Scientist: The target is bacterial gluconokinase: MILIVMGVSGCGKSTIGQMLADKFNCEFYDGDDFHPAENIAKMSQGIPLNDDDRAPWLRAIQQAIHQLIVEGKDGVFACSALKERYRAILLENNPDTYFVYLKGSYETIWERMSARAGHYMKAGMLQSQFEALEEPANAITVDISGSPETMIAAILKQLSAS

The starting nanobody, numbered sequentially along its chain, is: QLQLVETGGGLVKPGGSLRLSCVVSGFTVNSYAMAWVRQAPGKELEWVSSINAKYGIIYYEDSVKGRFTISTDNAKNTLYLQMSSLKPEDTAVYYCARFQKLGEGEWELHWGQGTQVTVSS

Predicted starting complex, target first:
């Protein structure tokens, strides 16, 4: 079983993803680690990625998921995966792969990010992510307003009901 | 103290081969995304190849695919670029780079001093 934890920046993908991986005794994969160097350079310079930039990144994640499936292994990935076409790429030849959508309002996520030292995101950046977001119809959806432990319990409950 | 030291450059004829090495210290080469970057005289930086050995992820720029091979040796804490079928267009200063993630979508880059590769008759 493969889980892809998705959502806008600041919704807790890495925290929840690592906690799920610990619960299932499997490895956690940060999707940002799958970027080619050119994409990382663009992001470090504040240059936005386009879909041509994303294609090799999404394919690398898709192939890593496929390799785990072939080996009969579980895994948890963090990937924003904001658009349906990105999610479709990740699912190619990947049975038993499910999205976990960490849903939060703009206000909730902005409040959490504004409380952090360093202030890594501006309001315009968060707004553009919500504008890009195409909410998944076929995902385990969890509200981020609760504690991480409450979110994990809700995810596990939805997984057991399927 | 973080250091990246490139070696193995030189003058080679077209069709020749070289192996570049980047010995790193202050971190473990397999714990970070690593890259080779080149800059020809009067040109912009070009990303040649990258590797994240922890996840088994390798990328090549299209013009070097099938000719160059990136690898690591964790015991020697070294990043390699094996270059074959070298062309005059491969003439550049080659840099070793490390990528450190600071946050979601944010990265810091650390660079070596570079090694010159010259492909000429």
């Amino acid at each position: 079983m493969i889980l892809i934890v998705m959502g806008v920046s600041g919704c807790g993908k890495s925290t929840i993803g690592q906690m799920l991986a610990d619960k299932f005794n499997c490895e956690f994969y940060d999707g940002d680690d799958f970027h080619p160097a050119e994409n990382i350079a663009k992001m470090s310079q504040g240059i936005p990625l386009n879909d041509d930039d994303r294609a090799p990144w999404l394919r690398a994640i898709q192939q890593a998921i496929h390799q785990l499936i072939v080996e009969g292994k579980d895994g948890v990935f963090a990937c924003s995966a904001l658009k349906e076409r990105y999610r479709a790429i990740l699912l190619e030849n990947n049975p038993d792969t499910y999205f976990v959508y960490l849903k939060g309002s703009y206000e909730t996520i902005w409040e959490r990010m504004s409380a952090r030292a360093g202030h890594y995101m501006k309001a315009g950046m968060l707004q553009s992510q919500f504008e890009a977001l195409e909410e998944p119809a076929n995902a385990i959806t969890v509200d981020i307003s609760g504690s991480p432990e409450t979110m994990i319990a809700a995810i596990l409950k939805q997984l057991s009901a399927s | 103290q973080l250091q990246l030291v490139e070696t193995g450059g030189g003058l080679v004829k077209p069709g020749g081969s070289l192996r570049l090495s980047c010995v790193v210290s202050g971190f473990t080469v397999n714990s970070y995304a690593m890259a080779w970057v080149r800059q020809a005289p009067g040109k912009e930086l070009e990303w040649v190849s990258s590797i994240n050995a922890k996840y088994g992820i390798i990328y090549y720029e299209d013009s070097v695919k099938g000719r160059f091979t990136i690898s690591t040796d964790n015991a020697k804490n070294t990043l390699y670029l094996q270059m074959s079928s070298l062309k005059p267009e491969d003439t550049a200063v080659y840099y070793c780079a490390r990528f450190q993630k600071l946050g979601e979508g944010e990265w810091e880059l650390h660079w070596g001093q570079g090694t010159q590769v010259t492909v000429s008759s």

Colleague: All structures and effects here are computed rather than measured, with each outcome reflecting how a model scores the predicted interface.

Scientist: What does I57V do in the binder's CDR2?

Colleague: It scores above the starting design and becomes the parent sequence. Both isoleucine and valine rest against target F34. The shorter side chain may fit more comfortably, but the contacts don't explain the gain.

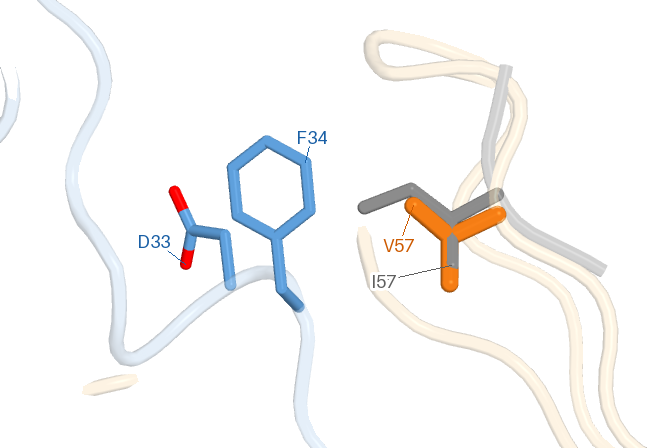
I57V beside target D33 and F34, with the old side chain gray, the new one orange and target residues blue. Each close-up shows one of several predicted models, with close polar atoms joined by dashes; the discussion ignores those that don't recur across predictions.

Scientist: And S50G, also in CDR2?

Colleague: That design is predicted to bind far worse, so serine stays. It touches target A37 and hydrogen-bonds to its backbone, whereas with glycine the model finds no reliable binding arrangement. Losing the hydroxyl and loosening the binder's backbone could both contribute.

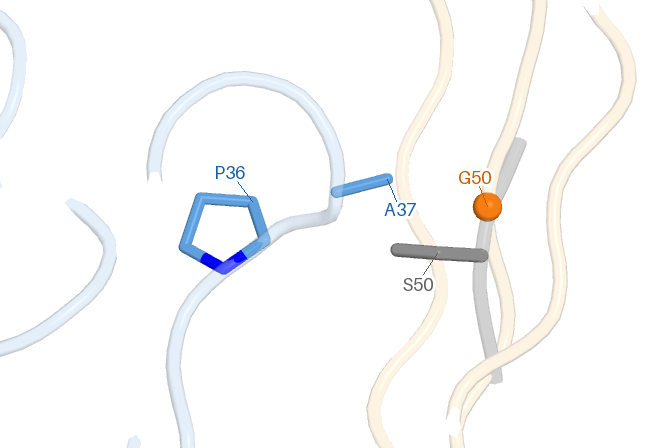
S50G with target P36 and A37.

Scientist: How does A35M in CDR1 fare?

Colleague: It scores far below the parent sequence and is dropped. Alanine only grazes target A37, and the methionine variant cannot be placed with confidence. There may be too little room for a long side chain.

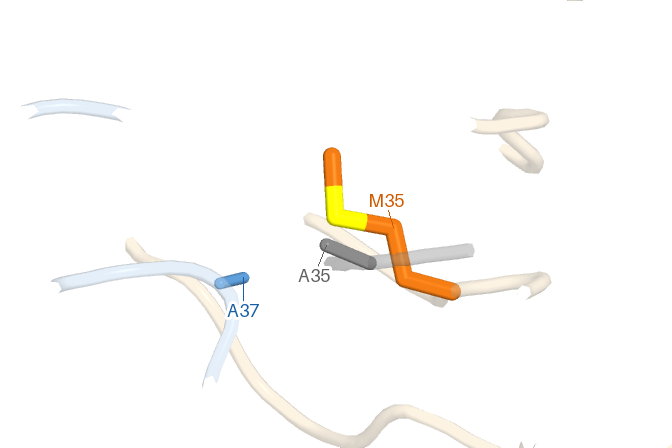
A35M near target A37.

Scientist: What about E104D in CDR3?

Colleague: It is predicted to bind more weakly, so glutamate remains. Glutamate touches and hydrogen-bonds to target S9, bonds to the backbone of G10 and forms a salt bridge with K13. Aspartate retains only the S9 hydrogen bond. Its charge is the same, so the likely problem is its shorter reach.

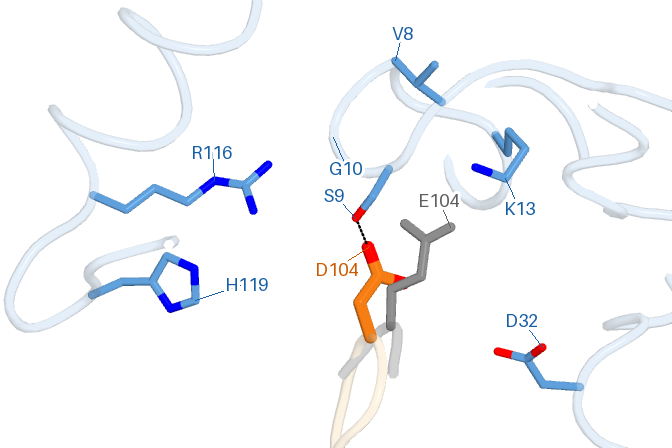
E104D with target residues including S9, G10 and K13.

Scientist: What happens with N52K in CDR2?

Colleague: The design scores about level with the parent sequence, which keeps asparagine. A hydrogen bond to the backbone of target D33 gives way to a salt bridge with its side chain, apparently an even exchange.

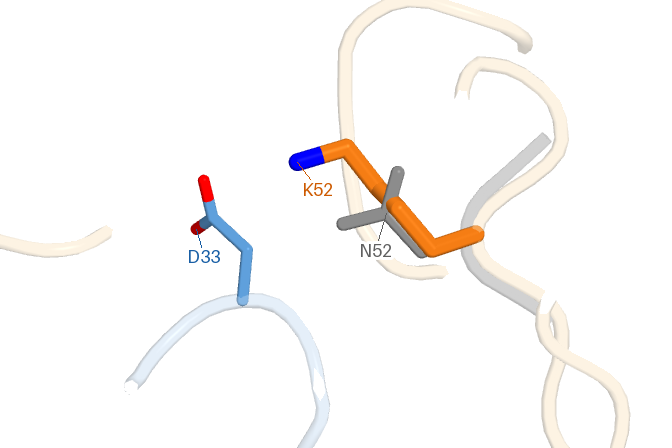
N52K beside target D33.

Scientist: And the replacement K101T in CDR3?

Colleague: It is far inferior by the score and is left behind. Lysine forms salt bridges with target D30 and D32 and lies against the latter. Threonine yields no dependable model of the complex. Short and neutral, it is probably a poor partner for this acidic patch.

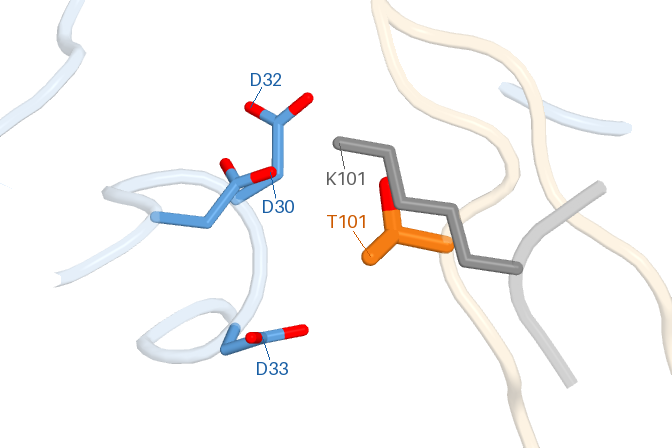
K101T with target D30, D32 and D33.

Scientist: How does Y59V in CDR2 compare?

Colleague: Predicted binding is much worse, so tyrosine stays. It hydrogen-bonds to the backbone of target F34 while contacting F34, H35, P36 and P56. Where the valine variant sits is uncertain, but a small branched side chain offers neither the broad ring nor the hydroxyl.

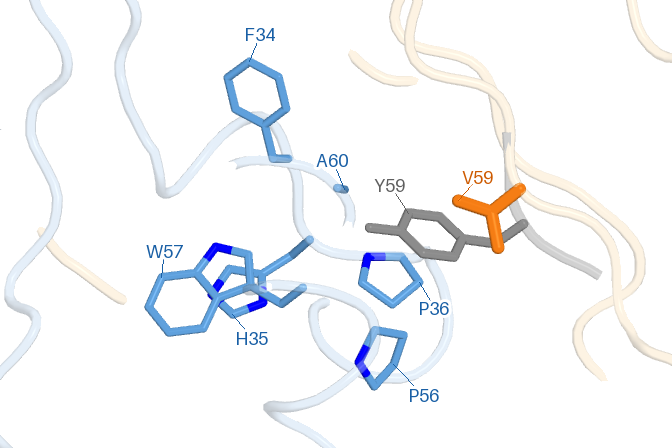
Y59V with target residues including F34, H35, P36 and P56.

Scientist: What does L102I do in CDR3?

Colleague: The score is essentially unchanged, and leucine is retained. Neither side chain touches the target consistently, which may be why swapping these isomers matters so little.

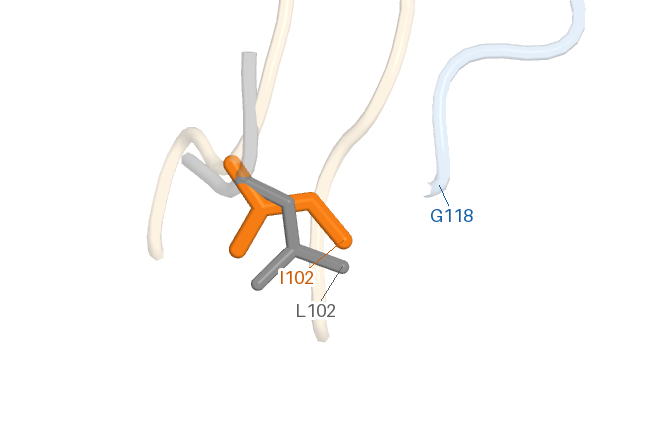
L102I with target G118.

Scientist: Back in CDR2, what about Y59L?

Colleague: This design scores far below the parent sequence and is set aside. Tyrosine's contacts with target F34, H35, P36 and P56 give way to a complex too uncertain to interpret. Taken with valine, leucine suggests that hydrophobicity alone is insufficient, though neither replacement separates the value of the ring from that of the hydroxyl.

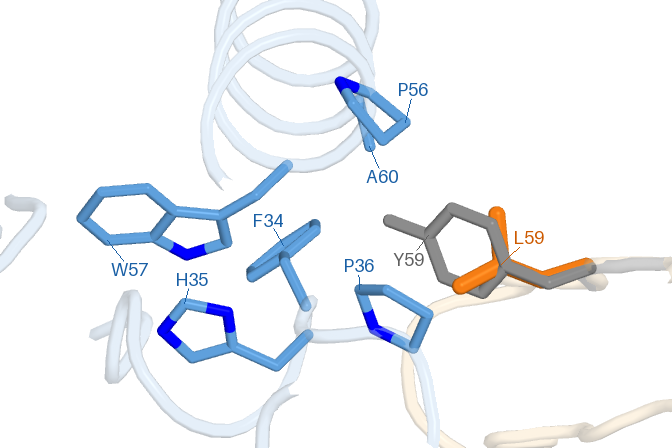
Y59L laid onto the earlier design's pose, with target residues including F34, H35, P36 and P56.

Scientist: And S50N in the same loop?

Colleague: It is predicted to bind better and joins I57V in the parent sequence. Asparagine preserves serine's packing and backbone hydrogen bond at target A37, adds a bond to the H35 backbone and touches P36. Meanwhile, binder N52 loses its bond to the target D33 backbone. Across glycine, serine and asparagine, the trend suggests that this position rewards a polar group able to reach the target's main chain.

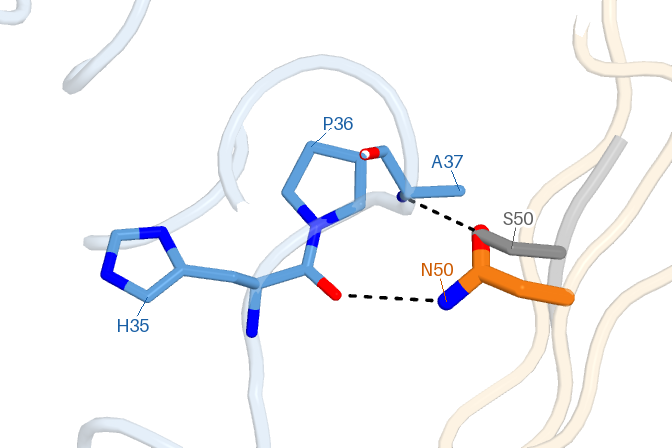
S50N with target H35, P36 and A37.

Scientist: What comes of Y55R in CDR2?

Colleague: The design is superior by the score, so arginine is carried forward. Tyrosine lies against target Y29, D33 and F34 and hydrogen-bonds to D33. Arginine keeps that packing, forms salt bridges with E27 and D33, and bonds to the F28 backbone. Its long chain and positive tip seem well matched to this aromatic and acidic surface. Elsewhere, binder N52 regains its bond to target D33, and binder W107 now touches target S44.

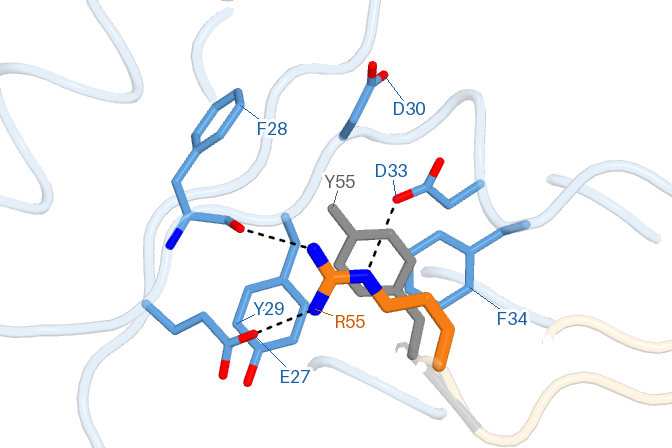
Y55R with target residues including E27, F28, Y29, D33 and F34.

Scientist: How does A35M in CDR1 behave in this parent sequence?

Colleague: Again it scores far below, and alanine stays. This time the variant can be placed, and methionine merely brushes target A37, as alanine does. The contacts don't account for the drop, although the extra bulk might disturb the binder's own packing.

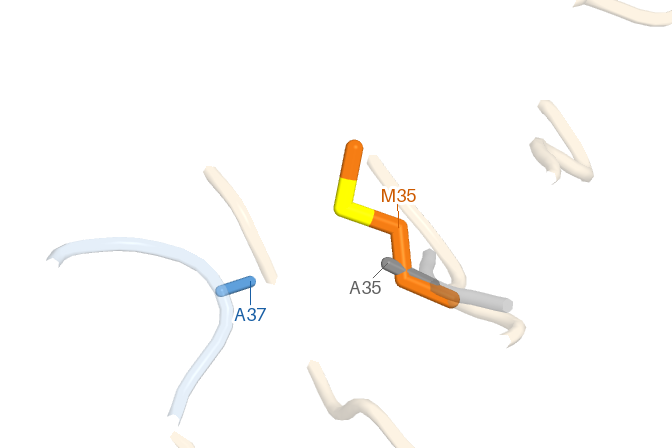
A35M beside target A37.

Scientist: What about V57Y in CDR2?

Colleague: It is predicted to bind far more weakly, so valine is kept. Where valine touches only target F34, tyrosine contacts F34, H35 and A60 and hydrogen-bonds to the F34 backbone. However, binder Y59 loses its contact with target H35 and its bonds to the backbones of F34 and P56. The new ring appears to compete with its neighbour, costing more than it contributes.

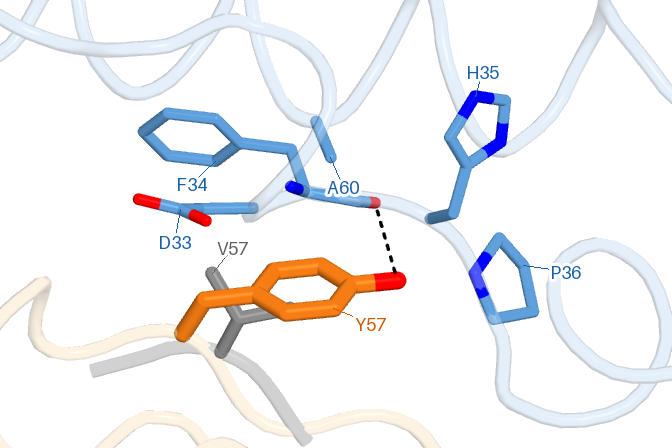
V57Y with target residues including F34, H35 and A60.

Scientist: And W107H in CDR3?

Colleague: That replacement is inferior by the score and is not adopted. Tryptophan spreads across target D32, I40, M43 and S44. Histidine packs only against I40, with a backbone hydrogen bond to S44. The smaller, more polar ring probably covers this helical surface less effectively.

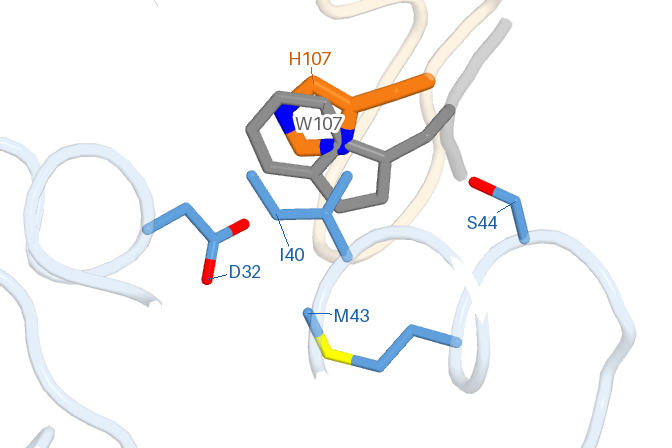
W107H with target D32, I40, M43 and S44.

Scientist: How does R55K in CDR2 fare?

Colleague: It is predicted to bind much worse, and arginine remains. Lysine still bonds to the backbone of target F28 and touches D33, but loses the salt bridges to E27 and D33 and the packing against Y29 and F34. Binder N52 also loses its bond to target D33. Positive charge alone seems insufficient, perhaps because arginine's flat guanidinium group can engage several partners at once.

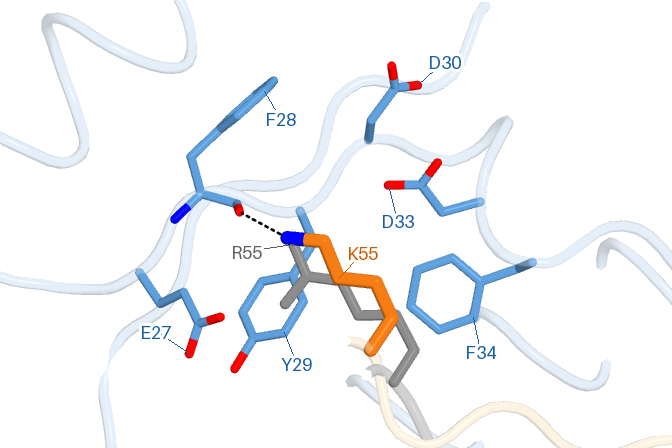
R55K with target residues including E27, F28, Y29, D33 and F34.

Scientist: What does S31G do in CDR1?

Colleague: It scores about the same as the parent sequence, which stays as it is. Neither serine nor glycine makes lasting contact with the target, so there is presumably little to gain or lose.

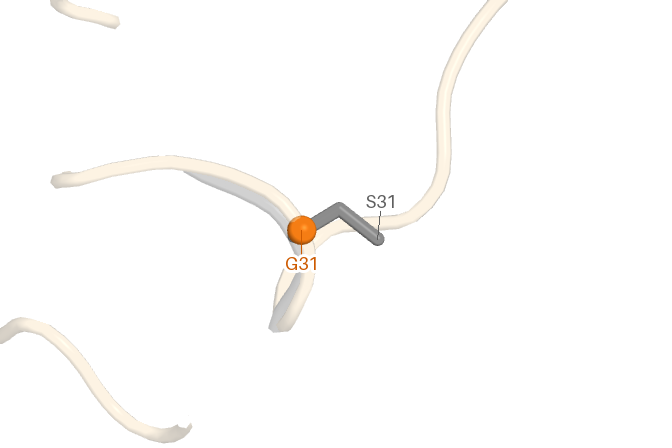
S31G, with no target residue close enough to be drawn.

Scientist: Which design is best overall?

Colleague: The one carrying I57V, S50N and Y55R. It scores far above the starting nanobody, and its interface is predicted with confidence. Its sequence is: QLQLVETGGGLVKPGGSLRLSCVVSGFTVNSYAMAWVRQAPGKELEWVSNINAKRGVIYYEDSVKGRFTISTDNAKNTLYLQMSSLKPEDTAVYYCARFQKLGEGEWELHWGQGTQVTVSS

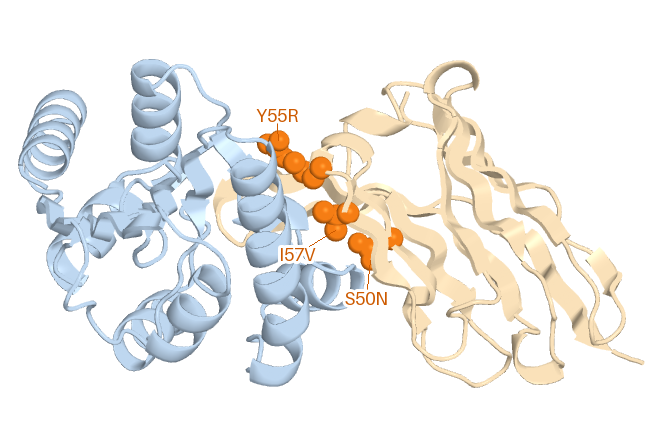
The whole final complex, with the target pale blue, the binder pale orange and side chains that differ from the start as orange spheres.

Scientist: So what does this target want from a binder?

Colleague: The predictions favor a CDR2 that combines packing with hydrogen bonds to the target's backbone. That means arginine at binder position 55 to span target E27 and D33, asparagine at 50 to reach the backbone of target H35 and A37, and tyrosine at 59 along target F34 to P36. A compact valine at binder position 57 touches target F34 while apparently leaving that tyrosine room.

In CDR3, they favor lysine at 101 for target D30 and D32, glutamate at 104 to reach target G10 and K13, and tryptophan at 107 to cover target I40 and M43. Binder framework W47 and CDR3 F99 also lie against the target helix around A37, although no replacement tests them.

The predictions argue against bulk at binder positions 35 and 57, glycine at 50, aliphatic side chains at 59 and a short neutral one at 101. Even keeping the charge is costly with lysine at 55 or aspartate at 104, which suggests that a side chain needs suitable reach and shape as well.